# Mutating an antibody Fv against a DUF4440 protein

The target was a DUF4440 domain-containing protein from Pseudomonadota.

Target sequence: MNAIIIPSLSLLLSLEEGVWRAFVAGDADADAALLDDDFVGVYASGFSNRDEHVAPLRAGPAAVRYQLDQARLVWAAPGAGLLSYRAQWLRPNAEQEETMYISSLWLRRDGRWRNLFSQDTPVP

Starting Fv, numbered sequentially along each chain: VH: EVQLVESGGGLVQPGGSLRLSCAASGYTFDDDLMNWVRQAPGKGLEWMGWINTLSGYTIYADSVKGRFTFSLDTSKSTAYLQMNSLRAEDTAVYYCAREKSLRGLDYWGQGTLVTVSS VL: DIQMTQSPSSLSASVGDRVTITCKASQNINNFLAWYQQKPGKAPKALIYSASTLQSGVPYRFSGSGSGTDFTLTISSLQPEDFATYYCQQTLSRRETFGQGTKVEIK

The two are predicted to dock like this:
């Protein structure tokens, strides 16, 4: 039914901000709701699945503030979109902001958008 | 449009307590940092800390840590500043200021004066 | 804490002058710097964030530059309404800090 929707940049960025809001709130259920069952995260620490992405939020927030900018729609098709952007953010125990460049693949399944893949490129 | 209104300032004796309010309107009060900034008469701006309006996470400047507490009532779109053990050097105009992400303190209240004297 | 030092503390200028205010951080803050304008008896007003990005509604005669430790606010042609005190602020650290201010006065 909704497989013909080609996502806009603003839609994908809004979805991505949903994940970041879950990080700020420490809301494991909100994070899980945005991830596909087959989610793969690629991080400096290694690969992550959906449960591993969600689990740290049960101990509290993963971010205390964030800003997303320089967003671009790298690729879009019916029911799928690849978003890339820059994030600047502060971890709960960090003294200073971190900068990362992030790519996220979103899929529409069963009338909902789900994050299937995310990869972080940290800026040293 | 976006408005921040401080209230609760006044005259208080050293060692006393006072609670300031910052009522927000014109935007969704659940995705920003509410900063408190004070300015002593004839002096510059002093950052006091912030509270994240979504999580309640707080950061305090060393000068007020332990004596001042930030809190929220999200049903009223209001941030609070509880000041205890007040000292003469706490005499200042107190501002609340919204920080949306890292885009600076884009909206400020008009300030409320707190005077600590005998 | 990251210390922010503004120069000069005050200056006198005439309408139409180019005014330059500097802000120096005690350590590398990349571009995590904002500028504010405050007129007597008023709350501060945001001018610039991320070192060089103008806030909405701020006149183009204001510009910011710099990265790392050295930052500059420039007013290309001073107007009567620009006589005010200007503050920089770093936002890299969890404990944000302001510079001490630069007062711009009419000559």

All structures and binding effects here were computed, and only experiments could confirm them.

## 1. Heavy-chain N52L, light-chain L92R/R94K

Heavy-chain N52L with light-chain L92R/R94K made the Fv far less likely to bind, by the model. Originally, heavy-chain N52 hydrogen-bonded to the backbone of target V64, light-chain L92 lay against target Q96 and E97, and light-chain R94 bonded to the backbone of target P92 and A94. A leucine side chain cannot replace asparagine's hydrogen bond, but with no reliable pose, the blame could not be divided.

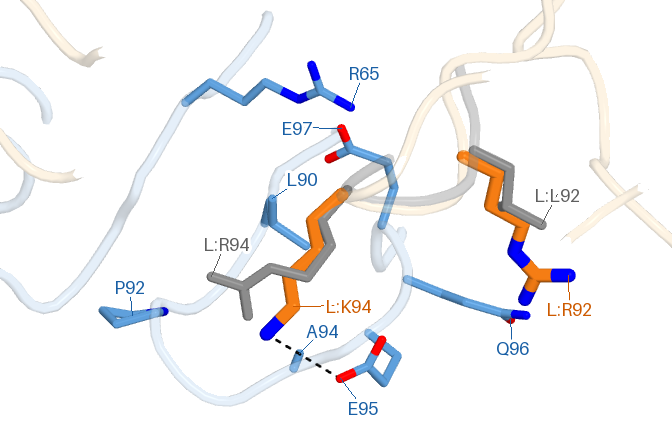
Light-chain L92R/R94K near target P92, E95 and Q96, with old side chains gray, new ones orange and target residues blue. These views use one predicted model apiece and draw its polar contacts as dashes; a bond that most other predictions lack is treated as absent in the text.

## 2. Light-chain R94G

Light-chain R94G alone sharply lowered the predicted chance of binding. Besides its hydrogen bonds, the arginine had rested against target L90 and E95. The candidate could not be placed confidently, perhaps because glycine removed those side-chain contacts and loosened CDR-L3.

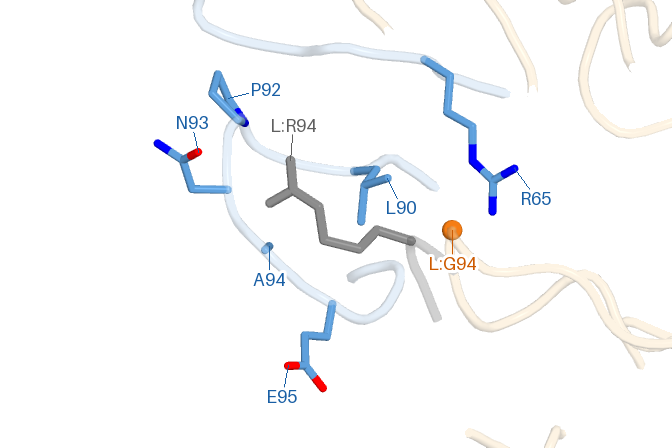
Light-chain R94G beside target L90, P92, A94 and E95.

## 3. Heavy-chain R103V, light-chain S93D

The model rated heavy-chain R103V with light-chain S93D far less likely to bind than the start. Heavy-chain R103 had only grazed target Q67, while light-chain S93 hydrogen-bonded to the backbone of target E95. An aspartate might have been repelled by that glutamate, though no dependable structure emerged to check this.

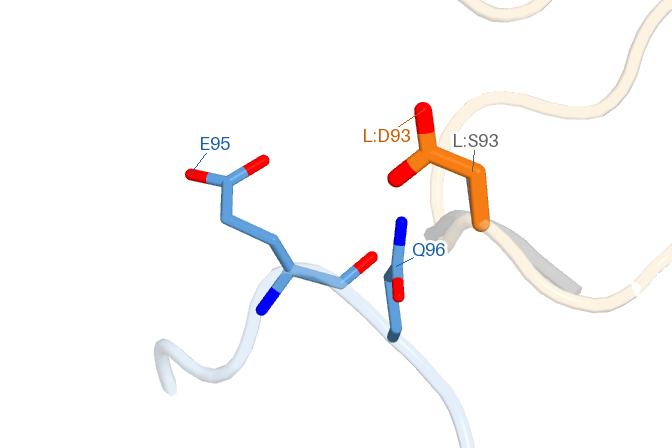
Light-chain S93D next to target E95 and Q96.

## 4. Heavy-chain Y57N

With heavy-chain Y57N, predicted binding became far less likely. This CDR-H2 tyrosine had covered target V64 and P92 and hydrogen-bonded to the proline's backbone. The new pose was uncertain, but asparagine was probably too small and polar for that hydrophobic patch.

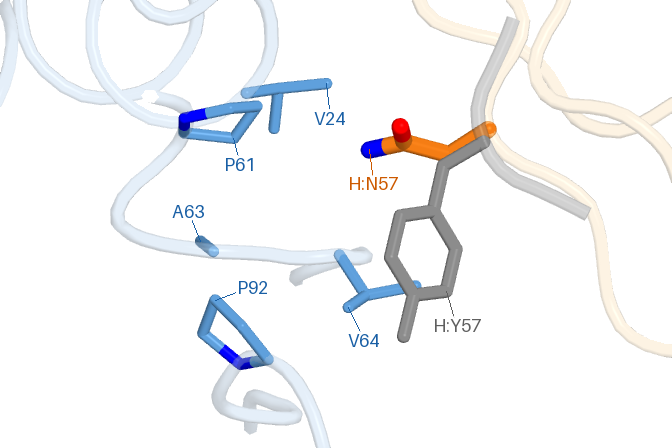
Heavy-chain Y57N near target V24, V64 and P92.

## 5. Light-chain L92V/R94Q/E96Q

Light-chain L92V/R94Q/E96Q was far less likely to bind, by the model, leaving the start as the running best. Light-chain E96 had formed a salt bridge with target R65, which neutral glutamine cannot do, and the other mutations shortened side chains along the target's E95–E97 stretch. Any of these could have mattered, and no convincing pose was found.

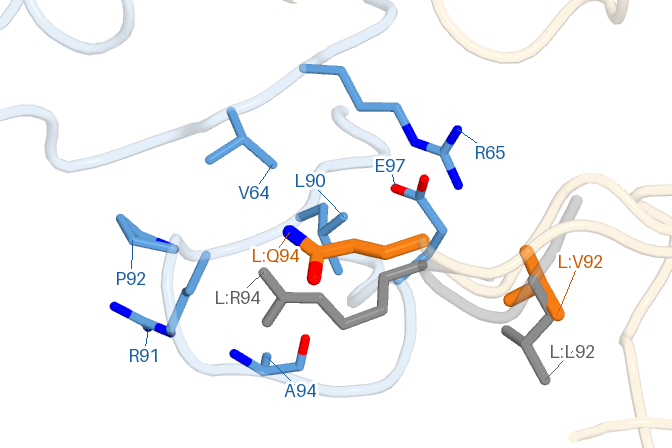
Light-chain L92V/R94Q laid onto the earlier pose, near target L90, P92 and E97.

## 6. Heavy-chain D31N/L102P, light-chain R94K

Heavy-chain D31N/L102P with light-chain R94K was more likely to bind, by the model, and became the running best. Light-chain K94 kept the backbone-to-backbone bond with target E95 and added a salt bridge to it. Heavy-chain N31 traded a salt bridge with target R21 for hydrogen bonding and packing with target Y66.

Heavy-chain P102 touched less than leucine had, retaining target Q67 and E97. Other contacts also went, including the salt bridge from heavy-chain E99 to target R65. The new pairings may have outweighed these losses, but no single mutation could be credited.

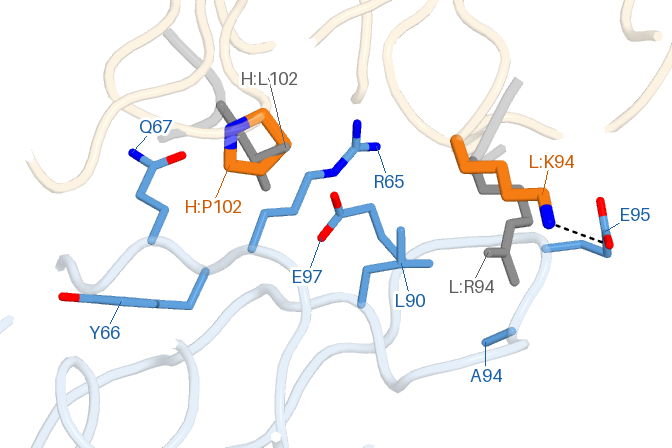
Light-chain R94K and heavy-chain L102P with target Q67, E95 and E97.

## 7. Heavy-chain N52M, light-chain F32Y/L92N

Adding heavy-chain N52M and light-chain F32Y/L92N cut the modelled likelihood of binding steeply. Methionine lacks the amide that had bonded to the backbone of target V64, and tyrosine added a hydroxyl where light-chain F32 had met target Q88 and E97. Without a trustworthy pose, the cause remained open.

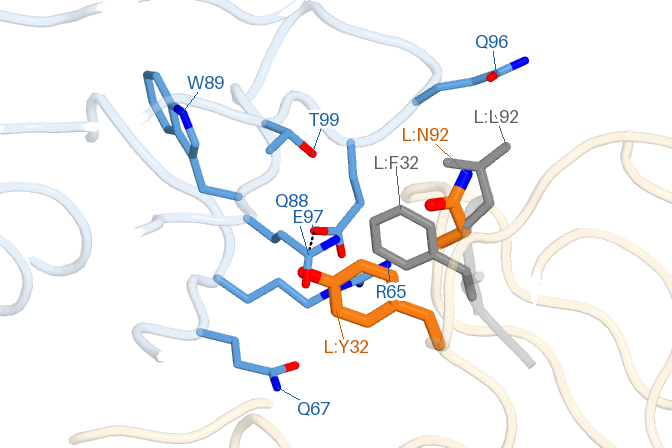
Light-chain F32Y/L92N near target Q88, Q96 and E97.

## 8. Heavy-chain N52Q/P102I, light-chain L92N

Heavy-chain N52Q/P102I with light-chain L92N was about as likely to bind as the running best, by the model, and was not kept. Heavy-chain Q52 preserved the bond to the backbone of target V64, suggesting that an amide suited this spot. Heavy-chain I102 contacted target Q67 and Q88, and light-chain N92 hydrogen-bonded to target Q96. Heavy-chain E99 regained its salt bridge, while heavy-chain N31 stopped packing against target Y66.

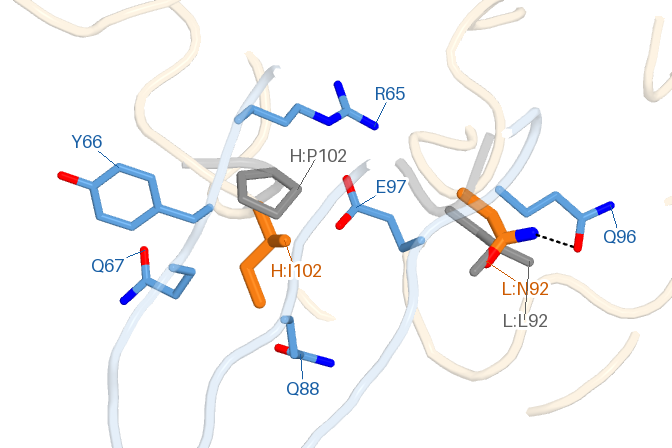
Light-chain L92N and heavy-chain P102I with target Q67, Q88 and Q96.

## 9. Heavy-chain L54Y

Heavy-chain L54Y left the Fv far less likely to bind in the prediction. Leucine had nestled against R21 and V24 on a target helix, whereas tyrosine held only R21. The larger ring apparently fitted this surface poorly.

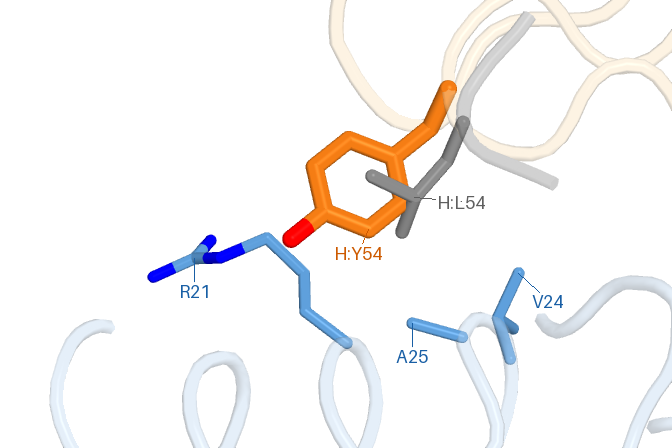
Heavy-chain L54Y beside target R21, V24 and A25.

## 10. Heavy-chain S101G

Heavy-chain S101G raised the predicted chance of binding and was carried forward. Serine and glycine both only brushed target Y66 and Q67, and heavy-chain P102 lost its packing against target Q67, so the contacts did not explain the gain. Glycine may have eased the CDR-H3 backbone next to the proline.

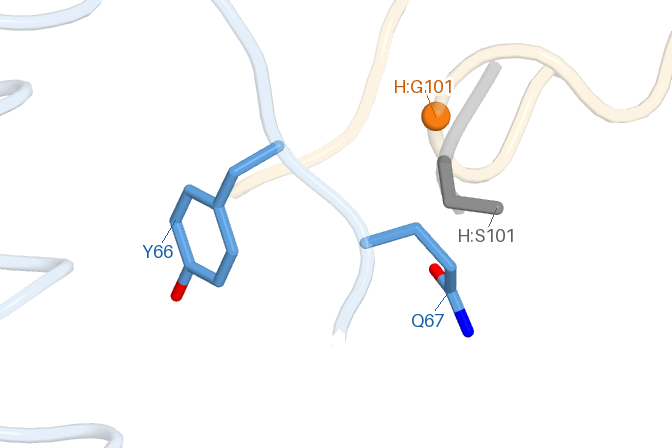
Heavy-chain S101G near target Y66 and Q67.

## 11. Heavy-chain W50Y

By the model, heavy-chain W50Y made binding far less likely. Tryptophan had lain across target V64 and R65. Tyrosine's smaller ring probably covered them less well, although the candidate's placement was unresolved.

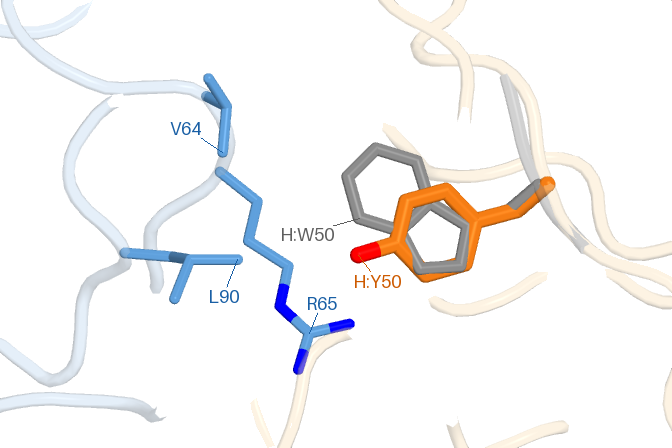
Heavy-chain W50Y laid onto the earlier pose, with target V64, R65 and L90.

## 12. Heavy-chain D30Q/W50E

Heavy-chain D30Q/W50E was predicted to be far less likely to bind. The salt bridge from heavy-chain D30 to target R21 disappeared, along with the tryptophan's packing. The Fv adopted a different pose in which neither new residue touched the target consistently.

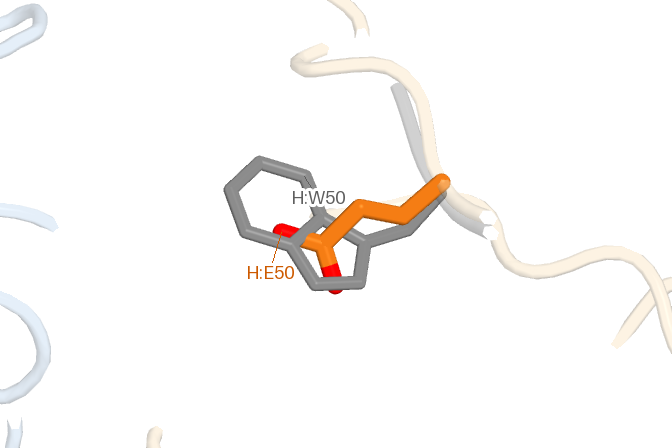
Heavy-chain W50E with the old binder laid onto the new pose and no target residue close enough to draw.

## 13. Heavy-chain S55T

Heavy-chain S55T greatly reduced the computed likelihood of binding. Serine had sat against target V24, and threonine's extra methyl group may have crowded that contact or distorted CDR-H2. There was no reliable pose to tell which.

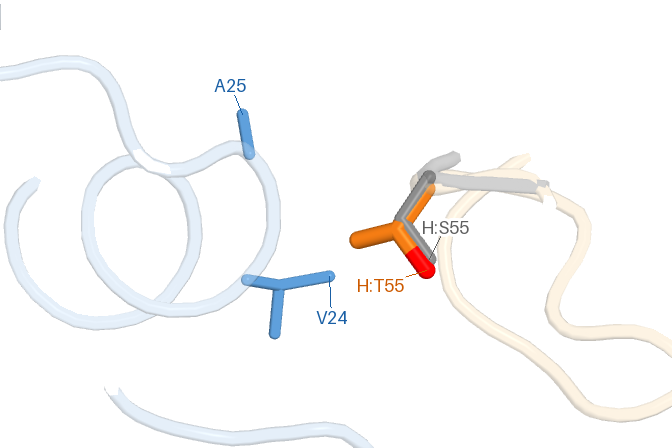
Heavy-chain S55T laid onto the earlier pose, beside target V24 and A25.

## 14. Light-chain T91Y

The light-chain T91Y candidate was far less likely to bind, by the model. Tyrosine kept the backbone hydrogen bond to target R65 and added contacts with target Q67, while nearby light-chain residues reached target R86. However, heavy-chain W50, P102 and R103 lost their packing against target V64, E97 and Q67, respectively. The bulky ring seemed to win light-chain contacts at the heavy chain's expense.

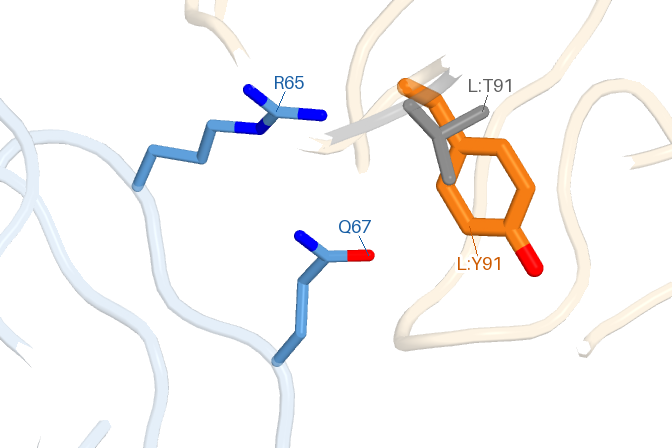
Light-chain T91Y near target R65 and Q67, with the old binder laid onto the new pose.

## 15. Heavy-chain Y57F, light-chain L92R

Heavy-chain Y57F with light-chain L92R made predicted binding more likely, and both joined the running best. Heavy-chain F57 still lay against target V64, so the hydroxyl appeared dispensable. Light-chain R92 kept the backbone pairing with target E97 and added a hydrogen bond to target Q96, while heavy-chain W50 regained contact with target L90.

The mutations were not tested separately. L92R had also been in the first candidate, a reminder that a poor combination need not condemn each of its parts.

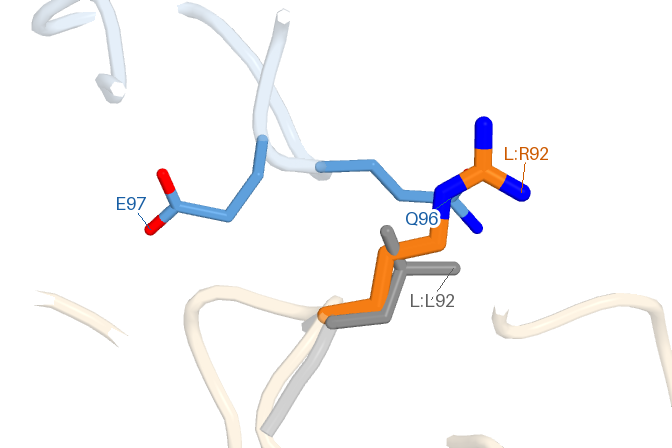
Light-chain L92R beside target Q96 and E97.

## 16. Heavy-chain G101K/P102I

Heavy-chain G101K/P102I was less likely to bind than the running best, by the model. The lysine formed a salt bridge with target E17, and the isoleucine touched target Y66, Q67, Q88 and E97. In exchange, heavy-chain R103 lost its packing against target Q67 and its salt bridge with target D69, and heavy-chain N31 lost packing against target Y66. The glycine–proline pair may have positioned the loop better.

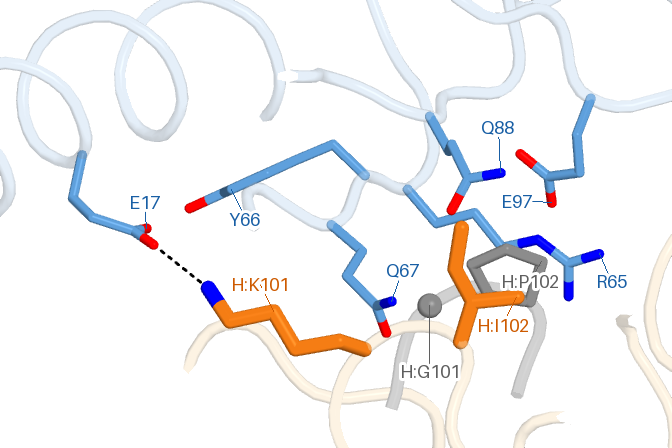
Heavy-chain G101K/P102I with target E17, Y66, Q67 and Q88.

## 17. Heavy-chain N52L/F57V, light-chain Q27Y

Heavy-chain N52L/F57V with light-chain Q27Y sent the modelled chance of binding far down. The heavy-chain mutations removed the amide and the ring that had engaged target V64, whereas light-chain Q27 had only skimmed target Q96. The heavy-chain changes were therefore the likelier cause, though the pose was too uncertain to confirm it.

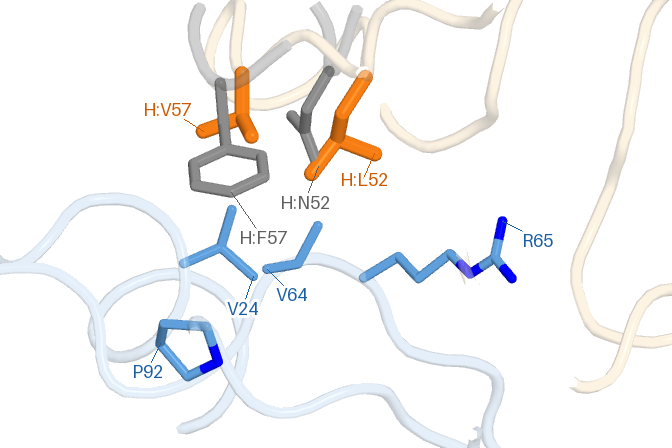
Heavy-chain N52L/F57V near target V24, V64 and P92.

## What this target wants

Candidate 15 was the overall best, far more likely to bind than the start, by the model. It carried heavy-chain D31N/Y57F/S101G/L102P and light-chain L92R/R94K, and its interface was confidently predicted.

Final sequence: VH: EVQLVESGGGLVQPGGSLRLSCAASGYTFDNDLMNWVRQAPGKGLEWMGWINTLSGFTIYADSVKGRFTFSLDTSKSTAYLQMNSLRAEDTAVYYCAREKGPRGLDYWGQGTLVTVSS VL: DIQMTQSPSSLSASVGDRVTITCKASQNINNFLAWYQQKPGKAPKALIYSASTLQSGVPYRFSGSGSGTDFTLTISSLQPEDFATYYCQQTRSKRETFGQGTKVEIK

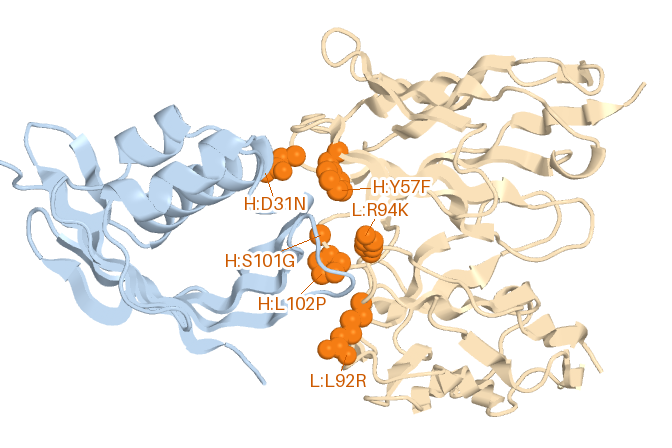
The final complex, with the target pale blue, the binder pale orange and side chains that differ from the start as orange spheres.

Around target V64, the predictions favored tryptophan at heavy-chain 50, an amide at 52 and an aromatic ring at 57. Against target R21 and V24, they favored keeping heavy-chain L54 and the small S55, with heavy-chain D30 supplying a salt bridge.

Along target E95–E97, the preferred design paired backbone with backbone and used the long, basic light-chain R92 and K94. Acidic light-chain E96 answered target R65, and light-chain F32 covered target Q88 and E97. Along the target's Y66–D69 stretch, it used polar heavy-chain N31 and glycine, proline and arginine at heavy-chain 101–103.

The predictions disfavored added bulk at heavy-chain 54 and 55 or light-chain 91, a smaller ring at heavy-chain 50, loss of the ring at heavy-chain 57, and glycine at light-chain 94. Hydrophobic residues at heavy-chain 52 and aspartate at light-chain 93 also fared badly, though only combinations tested them. New contacts did not reliably help when they displaced existing ones.